# Fitting a minibinder to a Bacillales Zn-ribbon protein

How can a small protein cover a surface that mixes oily side chains with charged ones, and helices with loops? Burying hydrocarbon is generally favorable, but polar groups stripped of water need new partners. The target here, a putative nucleic acid-binding Zn-ribbon protein from Bacillales, poses this problem.

Target sequence: MPKQETLMVTCIGCNHVSQIPVENLLDYSCITCGKSSLQIKETEQEALVNELDEASNEMDSVIGNVANGRMDSEMASDWLEHESSQIVETLDKAREFLEESDDMDLRGV

Starting minibinder, 76 residues: SNMTPSEIIRLFRRNLRQIERGEIASNTEDTRKLGEMISLMLEMVEDGSEVEDLIEAVDLTFKFAIAVFKAYLAKQ

Folding the sequences together gives this model.
Amino acid sequence: MPKQETLMVTCIGCNHVSQIPVENLLDYSCITCGKSSLQIKETEQEALVNELDEASNEMDSVIGNVANGRMDSEMASDWLEHESSQIVETLDKAREFLEESDDMDLRGV
Amino acid sequence: SNMTPSEIIRLFRRNLRQIERGEIASNTEDTRKLGEMISLMLEMVEDGSEVEDLIEAVDLTFKFAIAVFKAYLAKQ
Repeated sequence: MPKQETLMVTCIGCNHVSQIPVENLLDYSCITCGKSSLQIKETEQEALVNELDEASNEMDSVIGNVANGRMDSEMASDWLEHESSQIVETLDKAREFLEESDDMDLRGV
Repeated sequence: SNMTPSEIIRLFRRNLRQIERGEIASNTEDTRKLGEMISLMLEMVEDGSEVEDLIEAVDLTFKFAIAVFKAYLAKQ
């Protein structure tokens, strides 16, 4: 059977979130309010890329602040200690997602 | 691992340069590299590496992860 691609969508009328097959977008009707207006929500992959990009931009800012003397090594170390668990969690989510996607590709289903 | 912080950072810079040139080895190999980079970054934290080295290693790892994801999405 071919893989069914789905999207997360939000009803513009009432903000109900649903996961629908791409082929059903033209026939979309919100189960809660009946309206056909939708906004496509980020996929899980896109949300992870955005999360990584935001973290990378913040890291670039910290590096720049250290280089410019706005932030000394102790301040940067304190920032990193505060953020380290979130940093690792974000990177591990990305790695786990990629590993799971490779496994699915290898099986061909 | 027996790598110094300087050796780790040089490896991370090389990995990022390779993927930025479009030298994608394979999705599986680049994912394996990401896992290796995360493990080495964690070793640097546990070993109490200097903060400037830790920040650079983390930054390079994020940039590599983003590049791998963008390559994956382009393949879909």

All structures and binding effects here are computed, not measured. Each variant is compared with the parent, the best design so far, and its changes carry forward only if it improves on that parent. Changes always belong to the binder.

## Val58Leu and Phe62Asp

In binder helix 3, Val58 touches target Met59 and Ile87, while Phe62 sits among target Leu52, Ala55, Ser56, Ile87, Thr90 and Leu91. What happens with leucine and aspartate in their places?

Prediction: The pair is expected to hurt. No reliable bound arrangement emerges. Burying a charge in this oily patch is a plausible cause, though the changes are not separated.

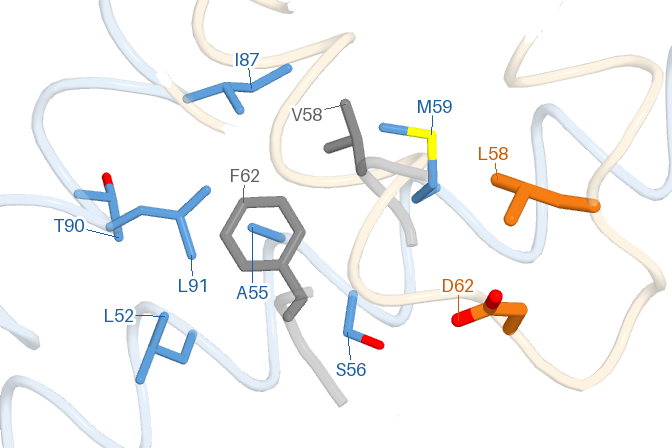
Phe62Asp and Val58Leu laid onto the parent's pose near target Leu52, Met59 and Ile87, with old side chains gray, new ones orange and target residues blue. Throughout, dashed lines are the polar contacts of just the one model drawn; the text follows the consensus of the predictions, so the two can differ.

## Phe62Leu

Can leucine replace the Phe62 ring in that same patch?

Prediction: This change is expected to help greatly, and it carries forward. Leu62 keeps target Ala55, Ser56, Ile87 and Leu91 but gives up Leu52 and Thr90. A smaller, flexible hydrocarbon probably fits better, even though it touches less.

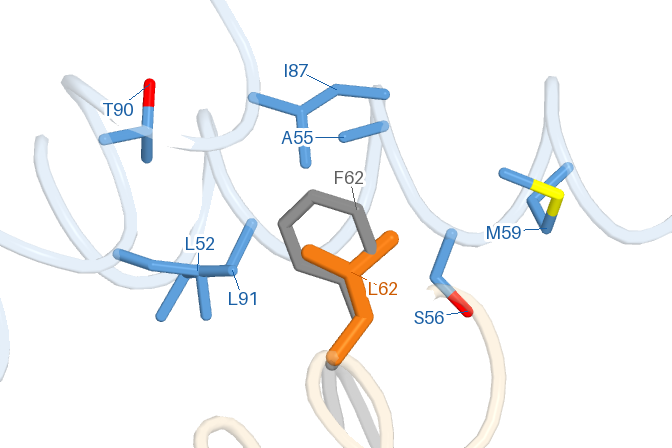
Phe62Leu among target Ala55, Ser56, Ile87 and Leu91.

## Met41Tyr and Ile55Leu

Met41 in helix 2 rests against target Leu91, and Ile55 in helix 3 against target Met59 and Ile63. How do tyrosine and leucine compare?

Prediction: Together they are expected to help, and both join the parent. Tyr41 hydrogen-bonds to target Ser84 and touches Val88, while Leu55 retains target Met59. Either the ring's reach or leucine's different branching could be responsible.

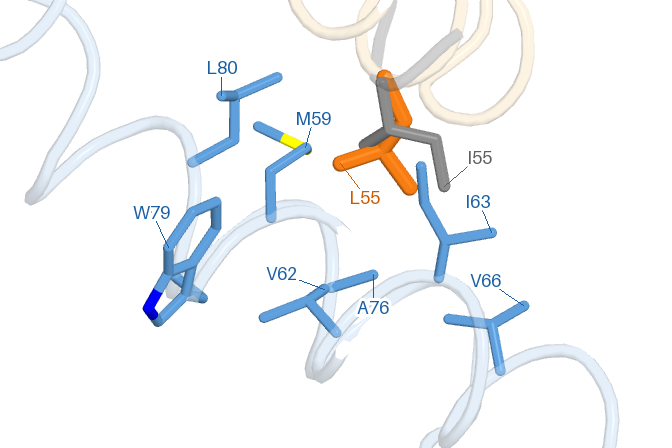
Ile55Leu near target Met59, Ile63 and Trp79.

## Val51Met and Leu55Val

In helix 3, Val51 meets target Ser73, Ala76 and Ser77, and Leu55 meets target Met59. What if the first grows and the second shrinks?

Prediction: The combination is expected to hurt badly. Met51 keeps the same neighbors, Val55 trades target Met59 for Ile63, and binder Leu62 loses target Ser56. Valine may be too short, or methionine too bulky.

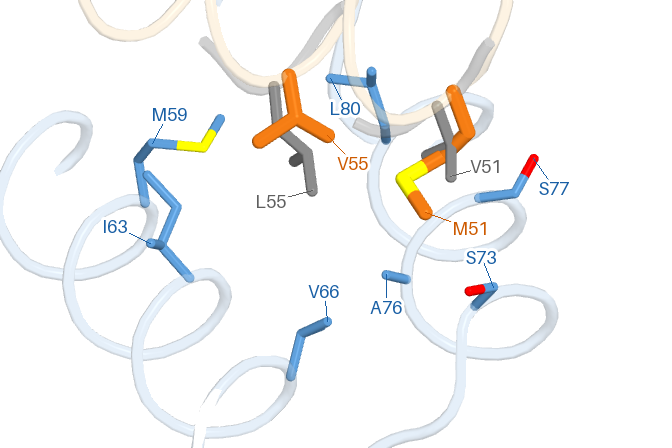
Val51Met and Leu55Val with target Met59, Ile63, Ser73 and Ala76.

## Asn27Leu and Asp30Ala

In helix 2, Asn27 only grazes target Asp102 and Asp105, and Asp30 has no steady partner. Do nonpolar replacements suit this region?

Prediction: They are expected to help, and this variant becomes the parent. Leu27 nestles against target Leu98 and Met104, its backbone hydrogen-bonding to Asp103 and Met104. Binder Gly22 and Ala25 gain backbone bonds to target Gly108 and Leu106, although binder Thr31 and Tyr72 lose hydrogen bonds. Added hydrocarbon and less negative charge may both settle the target's acidic tail.

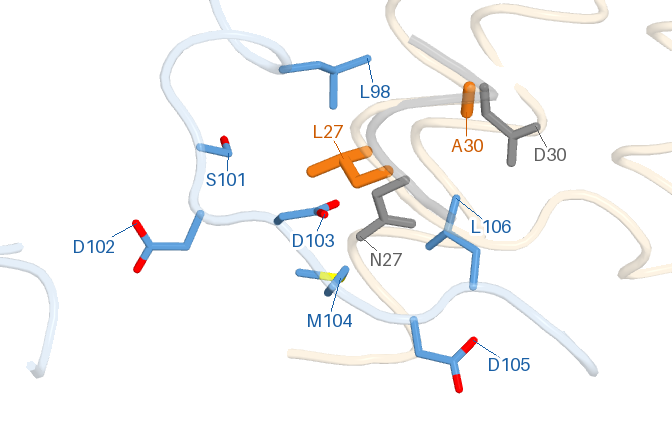
Asn27Leu and Asp30Ala beside target Leu98, Asp103, Met104 and Leu106.

## Leu27Val and Ala65Asn

Leu27 contacts target Leu98 and Met104, and Ala65 in helix 3 contacts target Leu52. What do valine and asparagine bring?

Prediction: Little difference is expected. Both keep those contacts, with Val27 adding target Leu106 and Asn65 adding target Leu91. Valine apparently does leucine's job here.

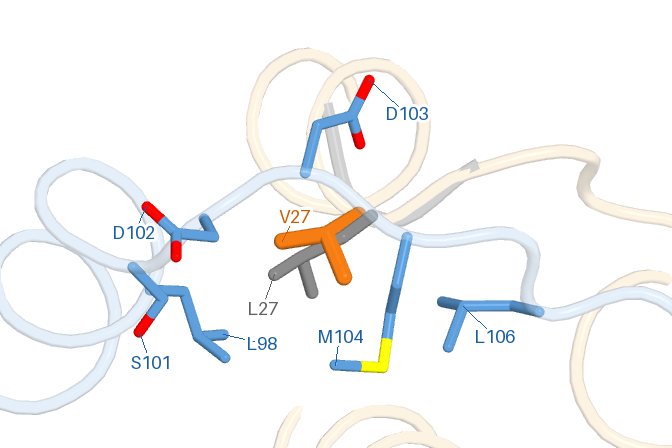
Leu27Val near target Leu98, Met104 and Leu106.

## Glu52Asn

Glu52 in helix 3 hydrogen-bonds to target Ser73. Does a shorter, neutral side chain matter?

Prediction: Binding is expected to hold steady. Asn52 loses the bond and merely brushes target Val66. Water may compensate for the missing partner.

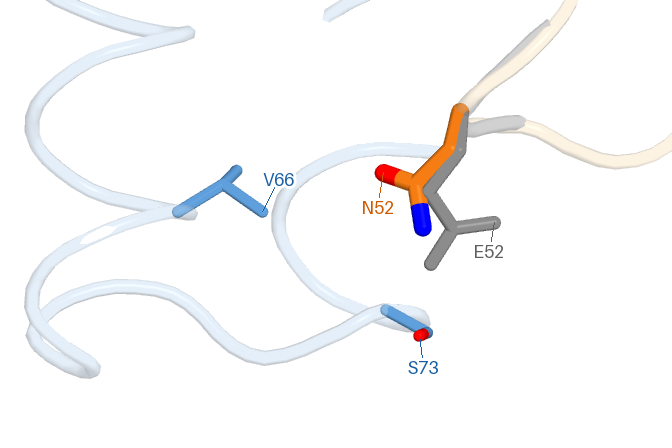
Glu52Asn with target Val66 and Ser73.

## Phe69Val

Phe69 in helix 3 reaches target Gln45, Leu48, Val49, Leu52, Ala94, Phe97 and Leu98. How does the much smaller valine fare?

Prediction: It is expected neither to help nor to hurt. Val69 keeps only target Leu98. New contacts elsewhere, including a salt bridge from binder Lys70 to target Asp53, may offset the loss.

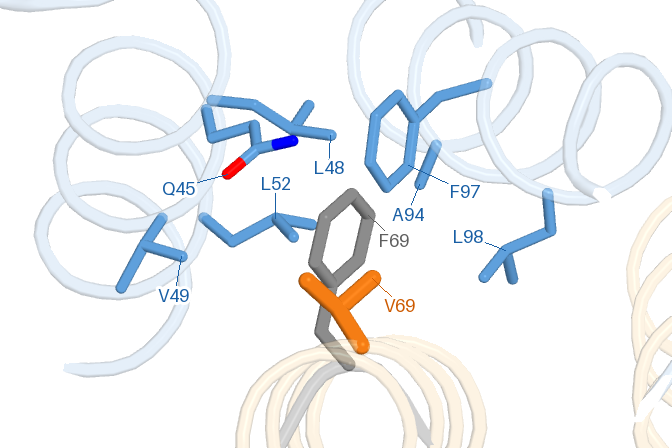
Phe69Val among target Leu48, Val49, Phe97 and Leu98.

## Leu54Met

Leu54 in helix 3 leans on target Leu80. What does unbranched methionine do?

Prediction: No real shift is expected. Met54 touches the same residue, suggesting that either oily side chain serves.

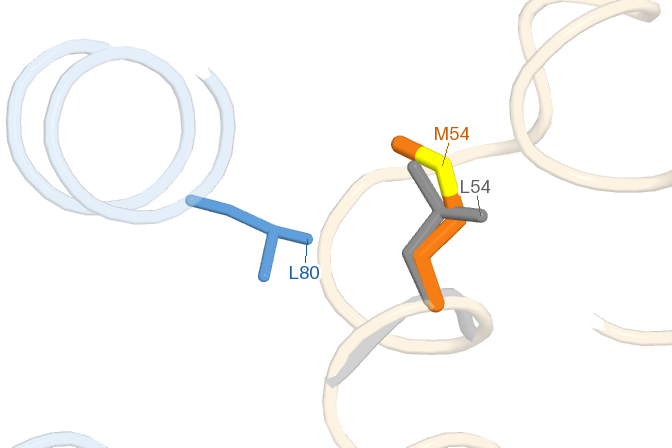
Leu54Met beside target Leu80.

## Lys63Arg and Tyr72Phe

In helix 3, Lys63 forms a salt bridge with target Asp60, and Tyr72 touches target Phe97, Leu98, Ser101 and Met104. How do their close chemical relatives perform?

Prediction: The expected result is a draw. Arg63 loses the bridge, while Phe72 keeps the ring's neighbors. Neither bridge nor hydroxyl appears essential.

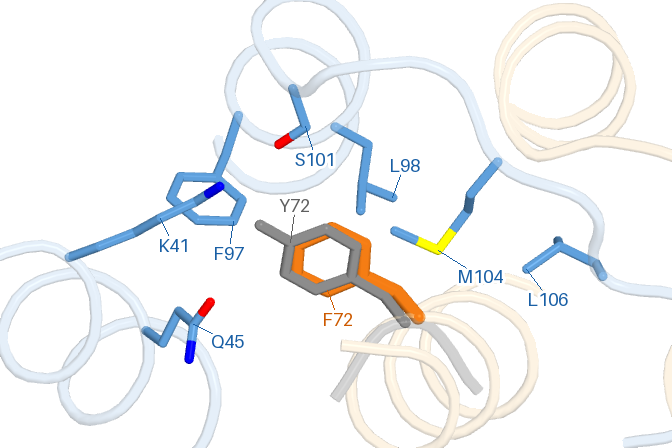
Tyr72Phe near target Phe97, Leu98, Ser101 and Met104.

## Thr31Pro and Leu55Glu

Thr31 in helix 2 lies against target Leu98 and Glu99, and Leu55 now against target Met59 and Trp79. What follows from proline and glutamate?

Prediction: These changes are expected to hurt severely. Pro31 keeps its contacts, Glu55 loses target Trp79, and the binder sheds contacts with the target's tail. Proline may distort the helix, and glutamate probably pays for putting charge in oily surroundings.

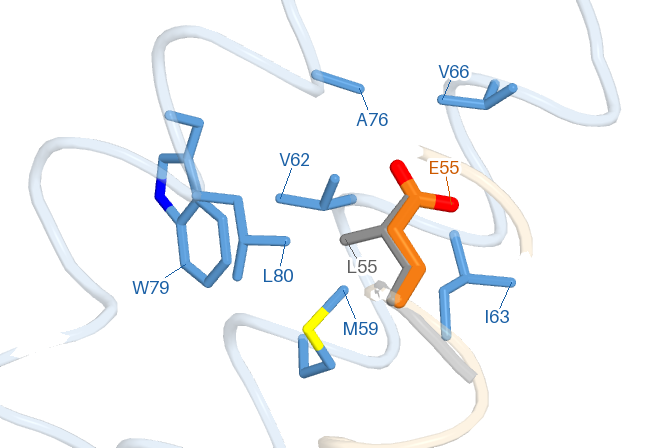
Leu55Glu among target Met59, Ile63 and Trp79.

## Leu27Phe

Leu27 sits against target Leu98 and Met104. How does an aromatic ring compare?

Prediction: The ring is expected to hurt. Phe27 trades target Leu98 for Leu106, and binder Gly22 loses its bond to target Gly108. Leucine and valine both reach Leu98, so a compact shape seems to fit better.

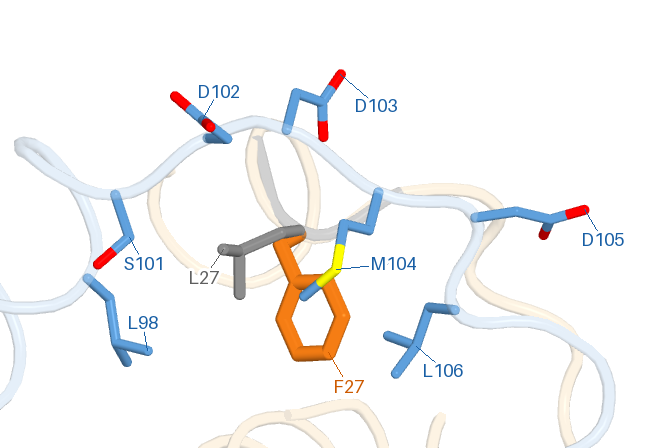
Leu27Phe with target Leu98, Met104 and Leu106.

## Ala25Tyr and Ile66Leu

Loop residue Ala25 touches target Arg107 and shares a backbone bond with Leu106. Ile66 in helix 3 touches target Leu52. Do tyrosine and leucine alter the balance?

Prediction: Expected binding stays level. Tyr25 repeats alanine's contacts, and Leu66 adds target Asp53. Position 25 probably works mainly through its backbone.

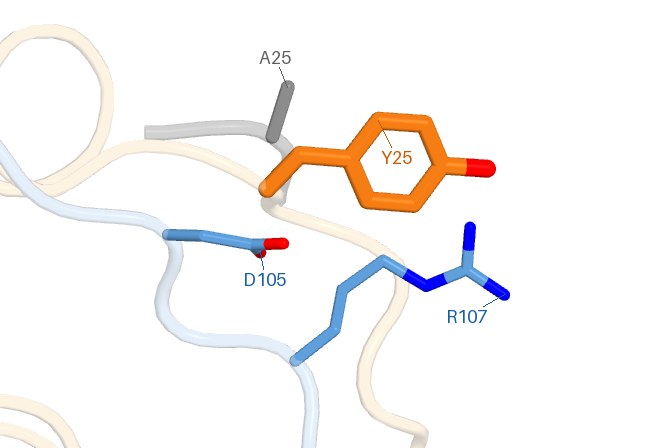
Ala25Tyr near target Asp105 and Arg107.

## Ile24Asn and Val45Glu

Loop residue Ile24 skims target Leu106 and Arg107, as Val45 in helix 2 skims target Ser84. What if both turn polar?

Prediction: The effect is expected to be neutral. Asn24 gains a backbone bond to target Arg107 and Glu45 bonds to target Ser84, while binder Ala25 loses its Arg107 contact. The new bonds may only repay the cost of displacing water.

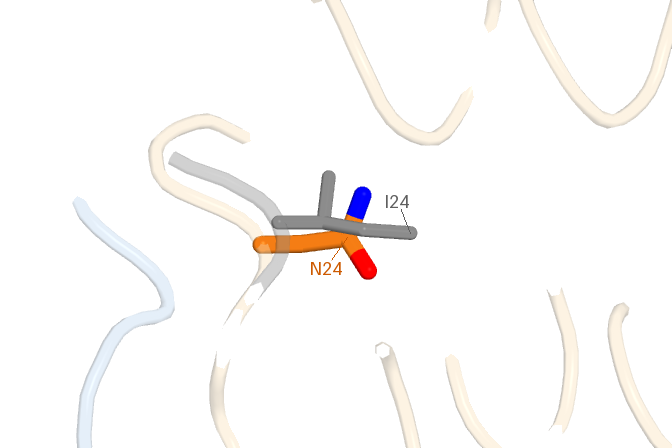
Ile24Asn, with no target residue close enough to draw.

## Ala65Phe and Ala74Lys

In helix 3, Ala65 meets target Leu52, and Ala74 just reaches target Val109. How are larger side chains received?

Prediction: This variant is expected to hurt greatly. Phe65 switches to target Leu91 and Ala94, and Lys74 rests on target Val109. Binder Leu55 and Leu62 lose target Met59 and Ile87 respectively, hinting that the ring wedges the helices apart.

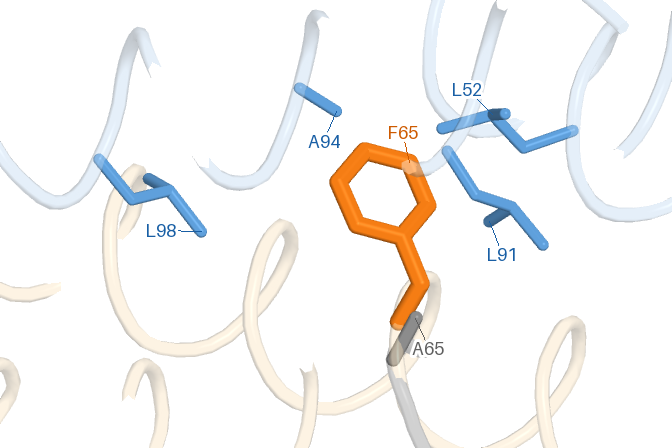
Ala65Phe among target Leu52, Leu91 and Ala94.

## Tyr41Phe

Tyr41 bonds to target Ser84 and touches Val88. What is its hydroxyl worth?

Prediction: Removing it is expected to make little difference. Phe41 loses the bond but keeps target Val88, so the ring seems sufficient.

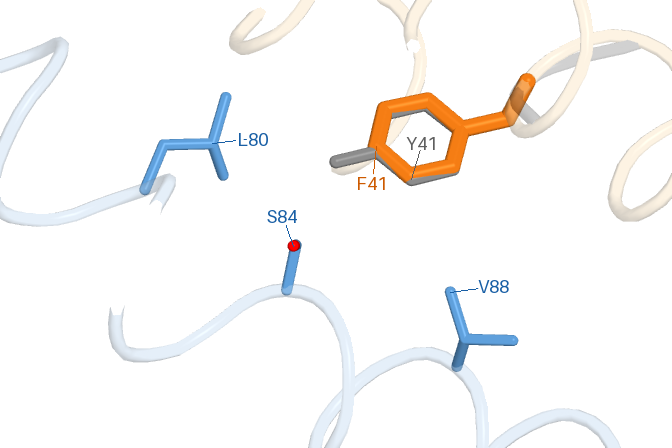
Tyr41Phe beside target Leu80, Ser84 and Val88.

## Thr61Tyr and Lys75Glu

In helix 3, Thr61 touches target Leu91. Lys75 lies along target Met104, Leu106 and Val109 and bonds to the Asp105 backbone. What comes of a ring and a reversed charge?

Prediction: Together they are expected to hurt substantially. Tyr61 keeps its contact, but Glu75 loses target Leu106 and the Asp105 bond. The acidic tail may repel glutamate, though crowding by tyrosine could also contribute.

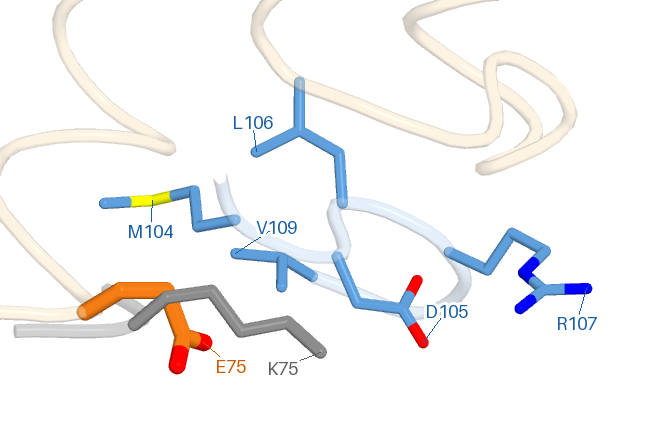
Lys75Glu near target Met104, Asp105, Leu106 and Val109.

## Ile38Val and Val45Ile

In helix 2, Ile38 contacts target Leu91 and Arg95, while Val45 grazes target Ser84. What if they swap side chains?

Prediction: Binding is expected to remain much the same. Val38 keeps only target Leu91, and Ile45 stays peripheral. The lost contact appears dispensable.

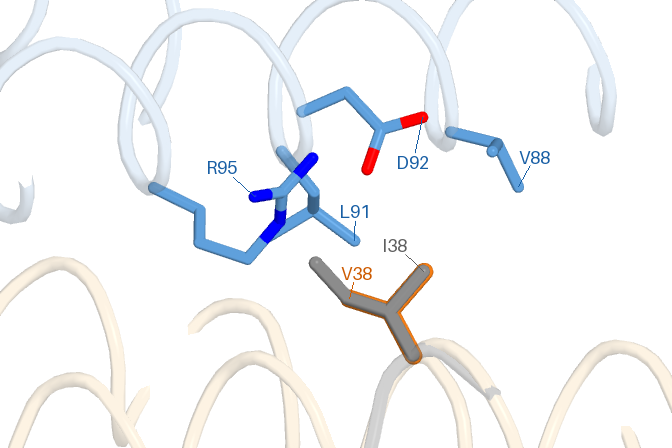
Ile38Val with target Val88, Leu91 and Arg95.

## Val51Leu and Leu62Phe

Val51 touches target Ser73, Ala76 and Ser77, and Leu62 touches target Ala55, Ser56, Ile87 and Leu91. What happens when both grow?

Prediction: Enlarging them is expected to hurt. Leu51 keeps its neighbors, Phe62 trades target Ser56 for Leu52, and binder Tyr41 and Glu52 lose hydrogen bonds. This fits the earlier preference for Leu62, although Leu51 may share the blame.

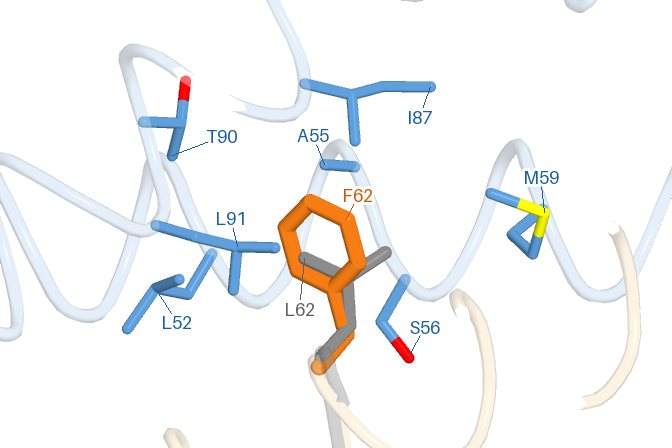
Leu62Phe among target Leu52, Ala55, Ile87 and Leu91.

## The final design

The best design combines Asn27Leu, Asp30Ala, Met41Tyr, Ile55Leu and Phe62Leu, and is predicted to bind far better than the start.

Final sequence: SNMTPSEIIRLFRRNLRQIERGEIASLTEATRKLGEMISLYLEMVEDGSEVEDLLEAVDLTLKFAIAVFKAYLAKQ

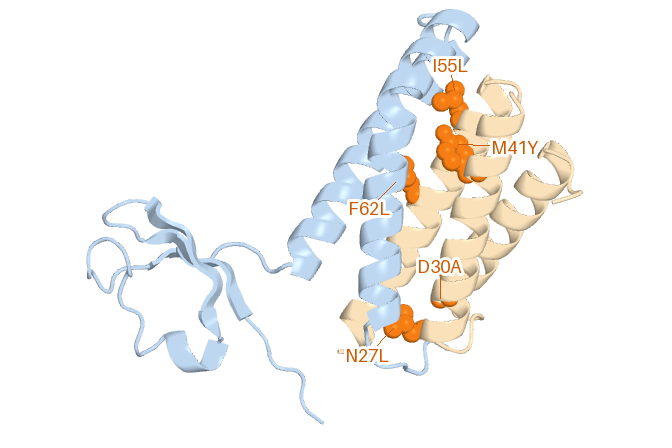
The whole final complex, with the target pale blue, the binder pale orange and side chains that differ from the start as orange spheres.

## What this target wants

Against the target's helices, the predictions favor moderately sized hydrocarbons. The clearest case is binder Leu62, facing target Ile87 and Leu91. Paired changes also support Val51, Leu55, a small residue at 65 and a ring at 41, with or without its hydroxyl.

Along the target's tail, they favor leucine or valine at binder position 27, alongside Ala30, Lys75 and a loop offering backbone hydrogen bonds. Polar contacts at 52 and 63, and even the ring at 69, appear replaceable.

The predictions disfavor phenylalanine at 27 and 62. With less certainty, since these changes come in pairs, they also argue against acids at 55, 62 and 75, valine at 55, proline at 31, larger residues at 51 and rings at 61 and 65.